Scientist: A phenylalanine sits in a loop between helices of our target, a DUF2202 domain-containing protein from a Christensenellaceae bacterium.

The target is: MKLKVQSAGDAFFVAINMEKRAIRMYERMLDIIKDEDILEVVKNILAEERQHLCTFSAWLDDSDGISENRQLLKLQAENIIFPGGLVELVRKGGAESQAELIKYAAEQEIFAMEHYEEFAKLCEGEAKDAFLAIALEEKEHLDTLLNMKGN

The starting 79-residue minibinder is: NSFFDLIALEMEDLYEQLESYVNAYRFLKEKGYSEEEIEEFAEEQLEQIVKNYSYLFPGLSKEETKEVIEEMIEEIMNQ

Computed backbone of the complex, before any changes:
Amino acid sequence: MKLKVQSAGDAFFVAINMEKRAIRMYERMLDIIKDEDILEVVKNILAEERQHLCTFSAWLDDSDGISENRQLLKLQAENIIFPGGLVELVRKGGAESQAELIKYAAEQEIFAMEHYEEFAKLCEGEAKDAFLAIALEEKEHLDTLLNMKGN
Amino acid sequence: NSFFDLIALEMEDLYEQLESYVNAYRFLKEKGYSEEEIEEFAEEQLEQIVKNYSYLFPGLSKEETKEVIEEMIEEIMNQ
């Protein structure tokens, strides 16, 4: 069975749930990362992800078209952003585990950026601009995380 | 301690997604989707969940992990 995000309301609902899972991942990373430079980056990204959640939540509150299939949409969001798997990376330990955590976060940023770009196509006006602006911020997170790999 | 806390948090992620799965399954039955459509959804989602969460079950095969997850789903459905 195919269920697709087909309206702006669907897109904001999926995006809200994606942001909640990204926030969860970054909060967990704060508890396990020890490098102060990496911690500062993660704290800054986390603050921006929380702003994204607020922005998407405000847009959903203004939307009239809430899909009856929210249960399916929530499950779809859970398949896009995956905050788990950090246990395996922690088991490795050492500097290599922190590099793997950064790589994992970068992958989640790619998923978020790509989906928000697609969601923008379902929107018009300021709603579309909101998705595109946040997708650009996800790209900036990705670039920041990849530059840390070079250190 | 924080490592065991992380395991517990990631097990909670699994339970949350299984609850979403059960709610979606019930929704499809209530909307009157065919048994074939519901079973295709169920198998596709179960396969994805097993793939994503198998790391929480070290020492189990993929098939054994699927059996454990199916038991968890049954427990949720009986609530």

Colleague: That is the target's F82, which the binder's second helix touches while its first helix runs along the site. All structures and outcomes here are computed, not measured. Each mutant is compared with the template, the best design so far.

Scientist: Is I7V/E10V/E16Y predicted to make the binder stickier?

Colleague: No, far less sticky, with no reliable pose. Binder I7 touched target V87, E10 hydrogen-bonded to the target's G85–V87 backbone, and E16 paired with target R21, R24 and K74. Losing those polar links may explain it.

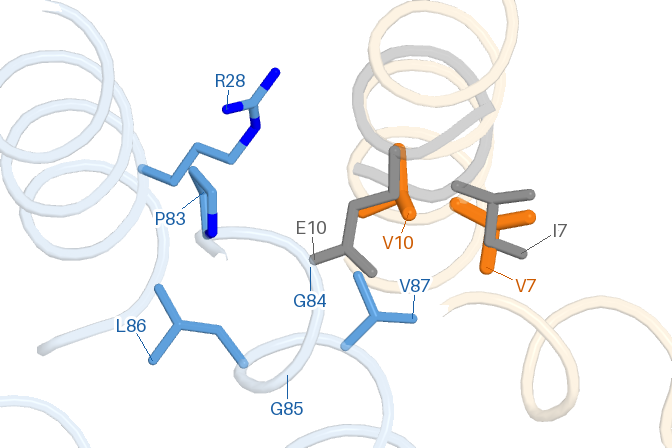
E10V and I7V near target G84–V87, with old side chains gray, new ones orange and target residues blue. In every panel, a dashed line is a polar contact in that particular model; the description keeps to bonds found in a majority of the models.

Scientist: Should A24W strengthen or weaken binding?

Colleague: It is predicted to weaken it. Tryptophan meets target Q71 and L72, as alanine did, but binder L28 loses target L72 and binder F41 loses target L75, suggesting crowding.

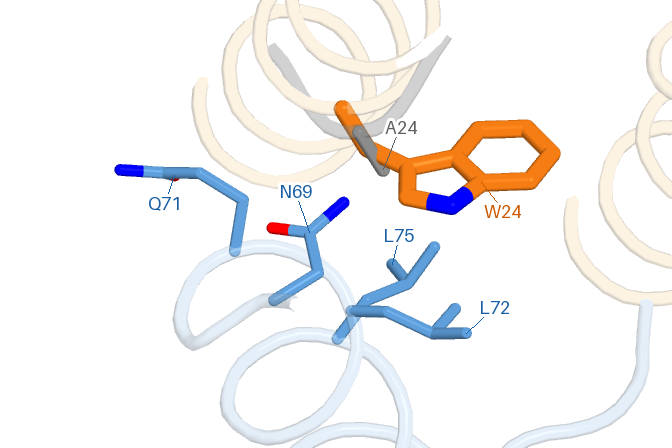
A24W with target Q71, L72 and L75.

Scientist: Would you expect L6I/L9I/E10K to destabilise the complex?

Colleague: Yes, severely; no convincing pose emerges. Both leucines touched target R28. Lysine cannot accept backbone hydrogen bonds as E10 did, though the substitutions are not separated.

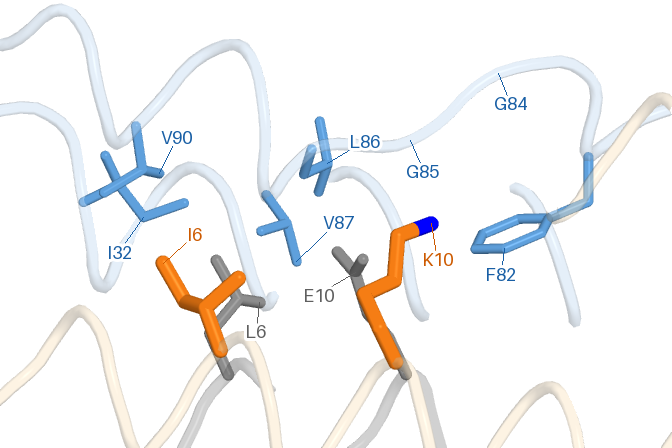
E10K and L6I near target G84–V87 and V90.

Scientist: Does S20A outperform the template?

Colleague: No, predicted binding is on par, so the serine stays. Its hydrogen bonds to target K74 and E78 vanish, perhaps offset by binder Y55 gaining target V87 and R91.

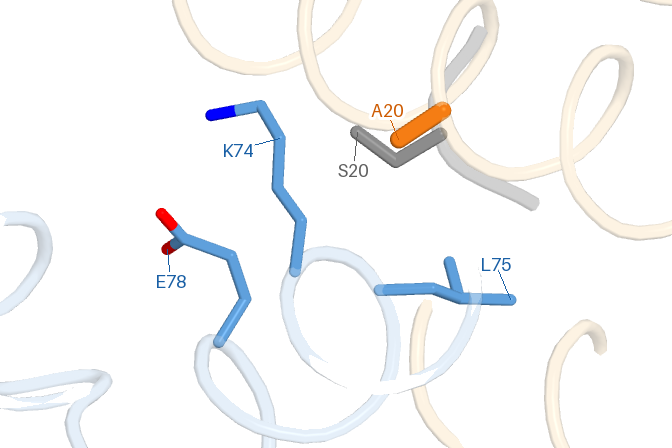
S20A with target K74, L75 and E78.

Scientist: Is E10A/A24D/E37L an improvement or a regression?

Colleague: A large predicted regression, without a dependable pose. Alanine removes E10's hydrogen bonds, and aspartate brings charge beside target L72; either could hurt. Binder E37 only grazed target M1.

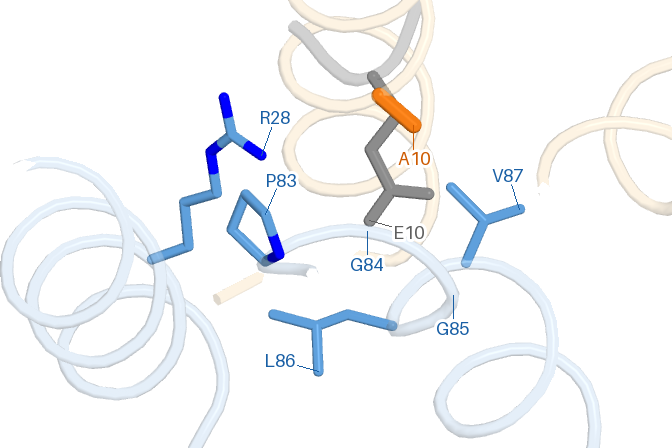
E10A laid onto the template's pose, near target G84–V87.

Scientist: Does L9Q/E10T/Q48H gain or lose affinity?

Colleague: It gains predicted affinity and becomes the template. Binder Q9 still touches target R28, and H48 brushes target N79 as glutamine did. T10 keeps target G84 and V87 but drops the hydrogen bonds, so those are evidently dispensable. Binder Y55 moves its hydrogen bond from target G85 to G84 and picks up V87 and R91. No single substitution can take the credit.

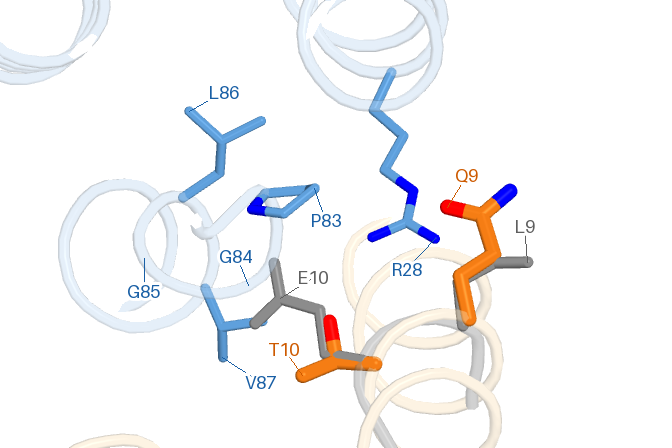
E10T and L9Q with target R28, G84 and V87.

Scientist: Is F3K/D13N/E44K stickier?

Colleague: No, it is modelled as far less sticky. Binder F3 covered target V87, V90 and R91; lysine just skims V90. N13 hydrogen-bonds to target R24 but loses aspartate's salt bridges to R24 and R28, while K44 makes no lasting contact. Added positive charge probably suits this arginine-rich face poorly.

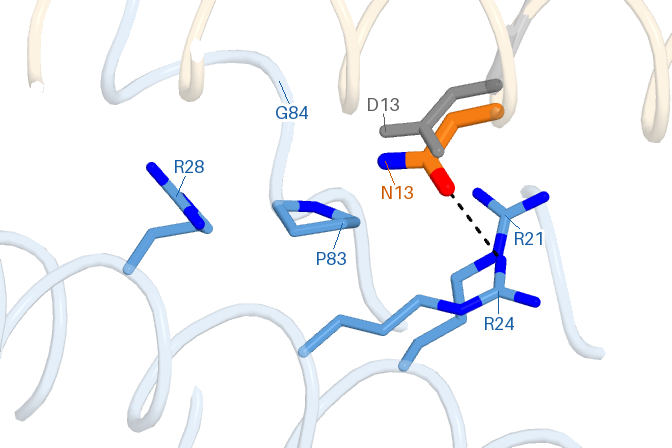
D13N with target R21, R24 and R28.

Scientist: Does Y55H strengthen or weaken binding?

Colleague: It is predicted to strengthen it, and is carried forward. Histidine keeps tyrosine's contacts with target F82, G84, V87 and R91, so these do not explain the gain.

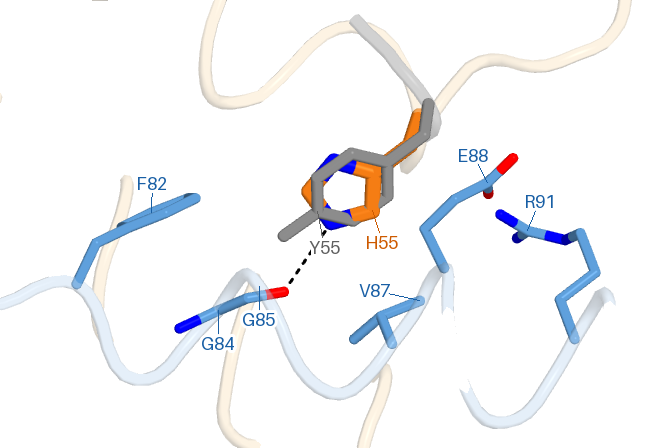
Y55H with target F82, G84, V87 and R91.

Scientist: Would Q9Y/F27N/H48T destabilise the complex?

Colleague: Yes, it likely would. Binder Y9 retains target R28, but N27 loses the ring's packing against target E68, N69 and L72, and T48 scarcely reaches target N79. New hydrogen bonds from binder K31 apparently do not compensate.

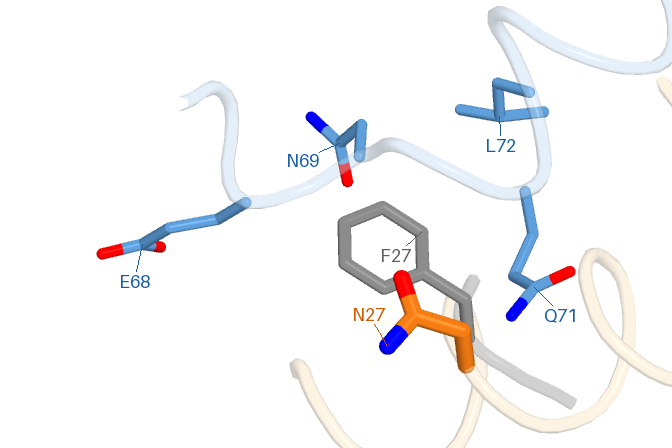
F27N with target E68, N69 and L72.

Scientist: Does F3E/Q17H/H55Y outperform the template?

Colleague: Yes, in predicted binding, and it becomes the new template. Binder E3 trades hydrophobic packing for a salt bridge with target R91. H17 keeps glutamine's hydrogen bond to target N79, leaves L75 and reaches F82. The restored Y55 leaves F82 and hydrogen-bonds to the backbone of target G84 and G85. Binder H48 also gains a bond to the target's N79 backbone. The substitutions succeed together, so tyrosine need not beat histidine on its own.

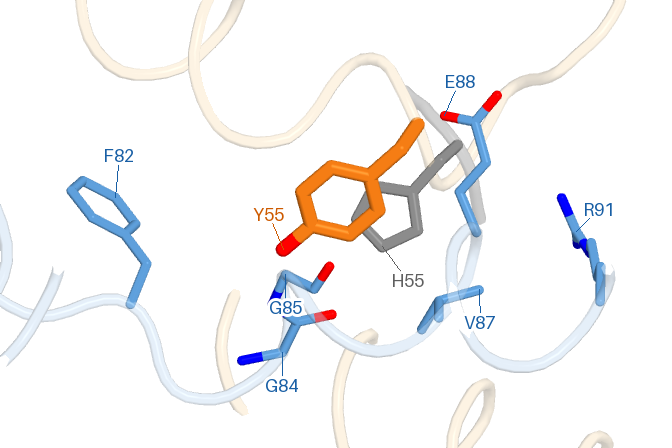
H55Y with target F82, G84, G85 and V87.

Scientist: Is T10F/K31Q/H48I an improvement or a regression?

Colleague: A large predicted regression. Binder F10 adds contacts with target R28 and L86, but seems to displace binder L6 from target L86 and V87, and Q9 from R28. I48 loses the hydrogen bond to target N79. Position 31 has no stable contact either way.

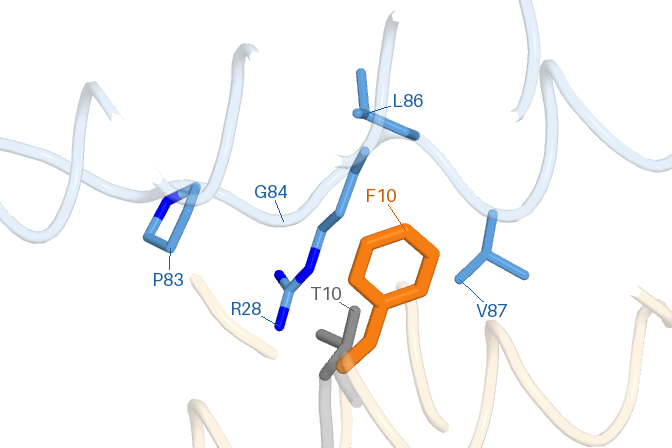
T10F with target R28, G84, L86 and V87.

Scientist: Does E16V/Y33F/N52L gain or lose affinity?

Colleague: It loses much predicted affinity. Binder F33 and L52 keep their partners, target M1 and F82. Valine cannot form E16's salt bridges with target R21, R24 and K74, making it the likeliest cause.

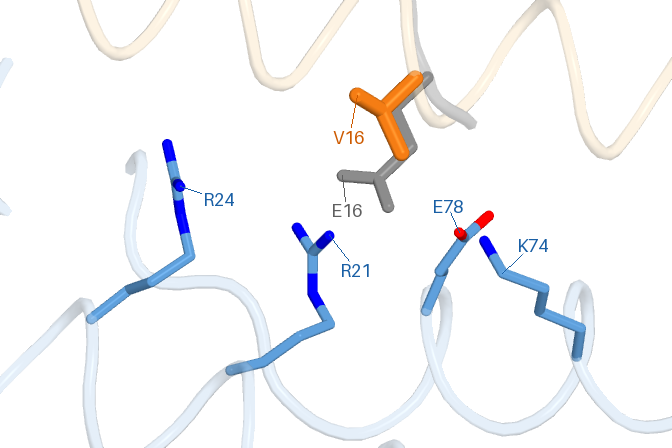
E16V with target R21, R24, K74 and E78.

Scientist: Is H48I alone stickier?

Colleague: No, it is predicted to be far less sticky. Isoleucine still touches target N79, but its side chain cannot bond to that backbone, and binder H17 loses packing with target N79 and F82. The histidine may hold this patch together, and its loss could suffice to explain the T10F/K31Q/H48I result.

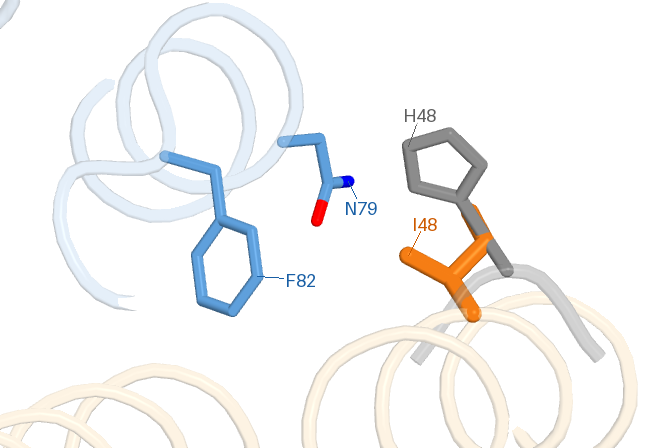
H48I with target N79 and F82.

Scientist: Does F27L strengthen or weaken binding?

Colleague: It is predicted to weaken it. Both side chains touch target N69 and L72, so the contacts give no clear reason. The broader ring may cover them better, which would also fit the F27N mutant.

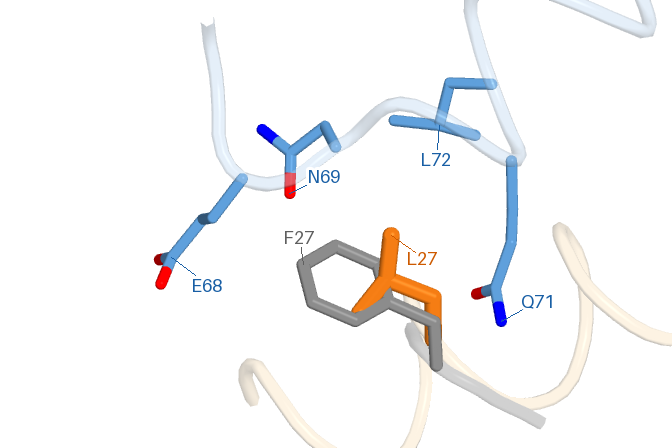
F27L with target N69 and L72.

Scientist: Would you expect T10E to destabilise the complex?

Colleague: Yes, it likely does. Glutamate regains its hydrogen bonds to the target's G85–V87 backbone, but binder Y55 loses target G84. The two binder residues may compete for this short stretch.

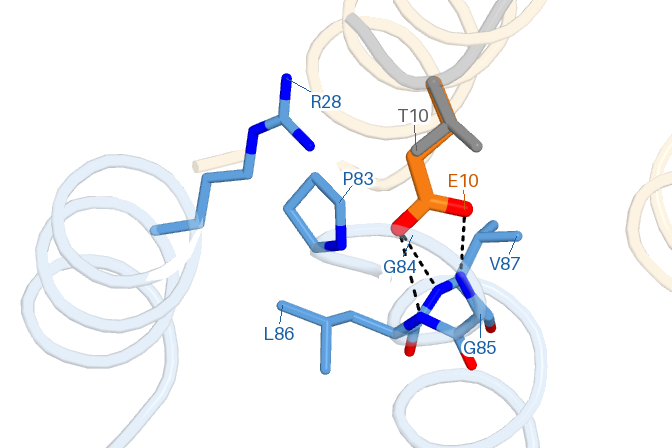
T10E with target G84–V87.

Scientist: Does H17Y/Q45N/H48Q outperform the template?

Colleague: No, its predicted binding falls far short. Binder Y17 keeps its hydrogen bond to target N79 but swaps F82 for L75. The shorter N45 and the new Q48 both lose their bonds to N79, and binder E16 loses target R21 and K74. Any of these could contribute.

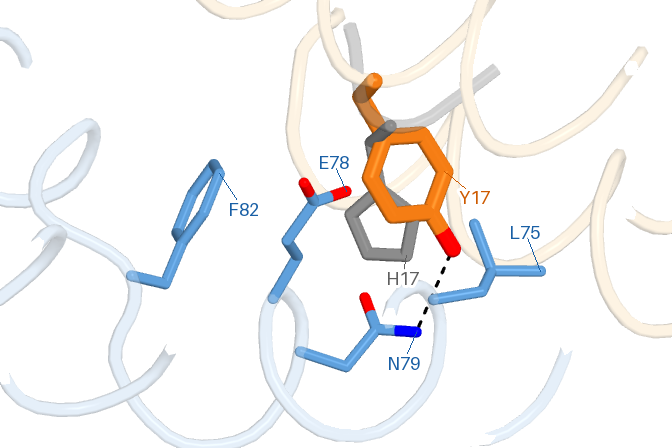
H17Y with target L75, E78, N79 and F82.

Scientist: Is I7E an improvement or a regression?

Colleague: A predicted regression. Glutamate gains a salt bridge with target R91 but gives up isoleucine's packing on target V87. Binder E3 already pairs with that arginine, so a second acid probably adds little.

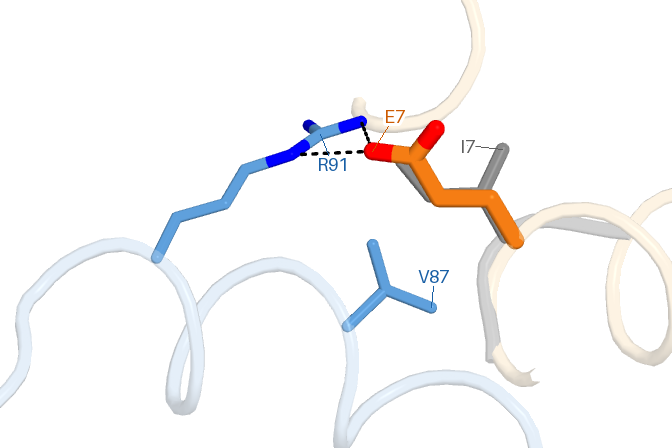
I7E with target V87 and R91.

Scientist: Which design is best overall?

Colleague: The one carrying F3E/L9Q/E10T/Q17H/Q48H. Its predicted binding is far better than the starting design's, and its interface is confidently modelled.

Its sequence is: NSEFDLIAQTMEDLYEHLESYVNAYRFLKEKGYSEEEIEEFAEEQLEHIVKNYSYLFPGLSKEETKEVIEEMIEEIMNQ

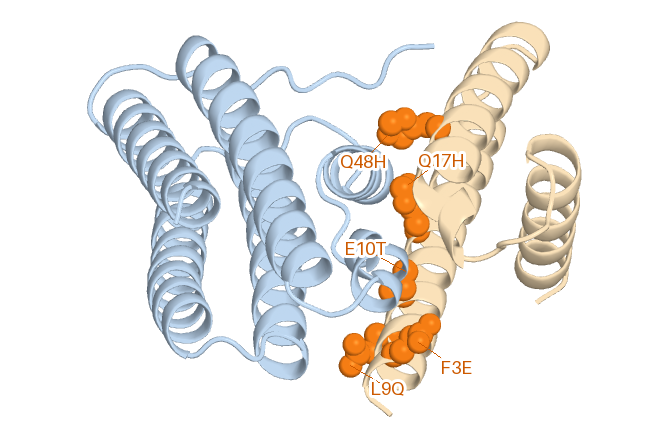
The final complex, with the target pale blue, the binder pale orange and side chains that differ from the start as orange spheres.

Scientist: What does this target want from a binder?

Colleague: The predictions favor hydrogen bonds around target N79, most clearly from histidine at binder position 48, supported by H17 and Q45. Near the target's G84–V87 stretch, they favor threonine over glutamate at binder position 10, with a hydrogen-bonding ring at 55. They favor hydrophobic I7 against target V87, and small A24 and aromatic F27 beside target L72.

Acids at binder positions 3, 13 and 16 appear to suit the target's arginines and K74, though that evidence comes only from combined substitutions. The predictions argue against bulk at 24, a smaller side chain at 27, isoleucine at 48, and trading the packing at 7 for another salt bridge.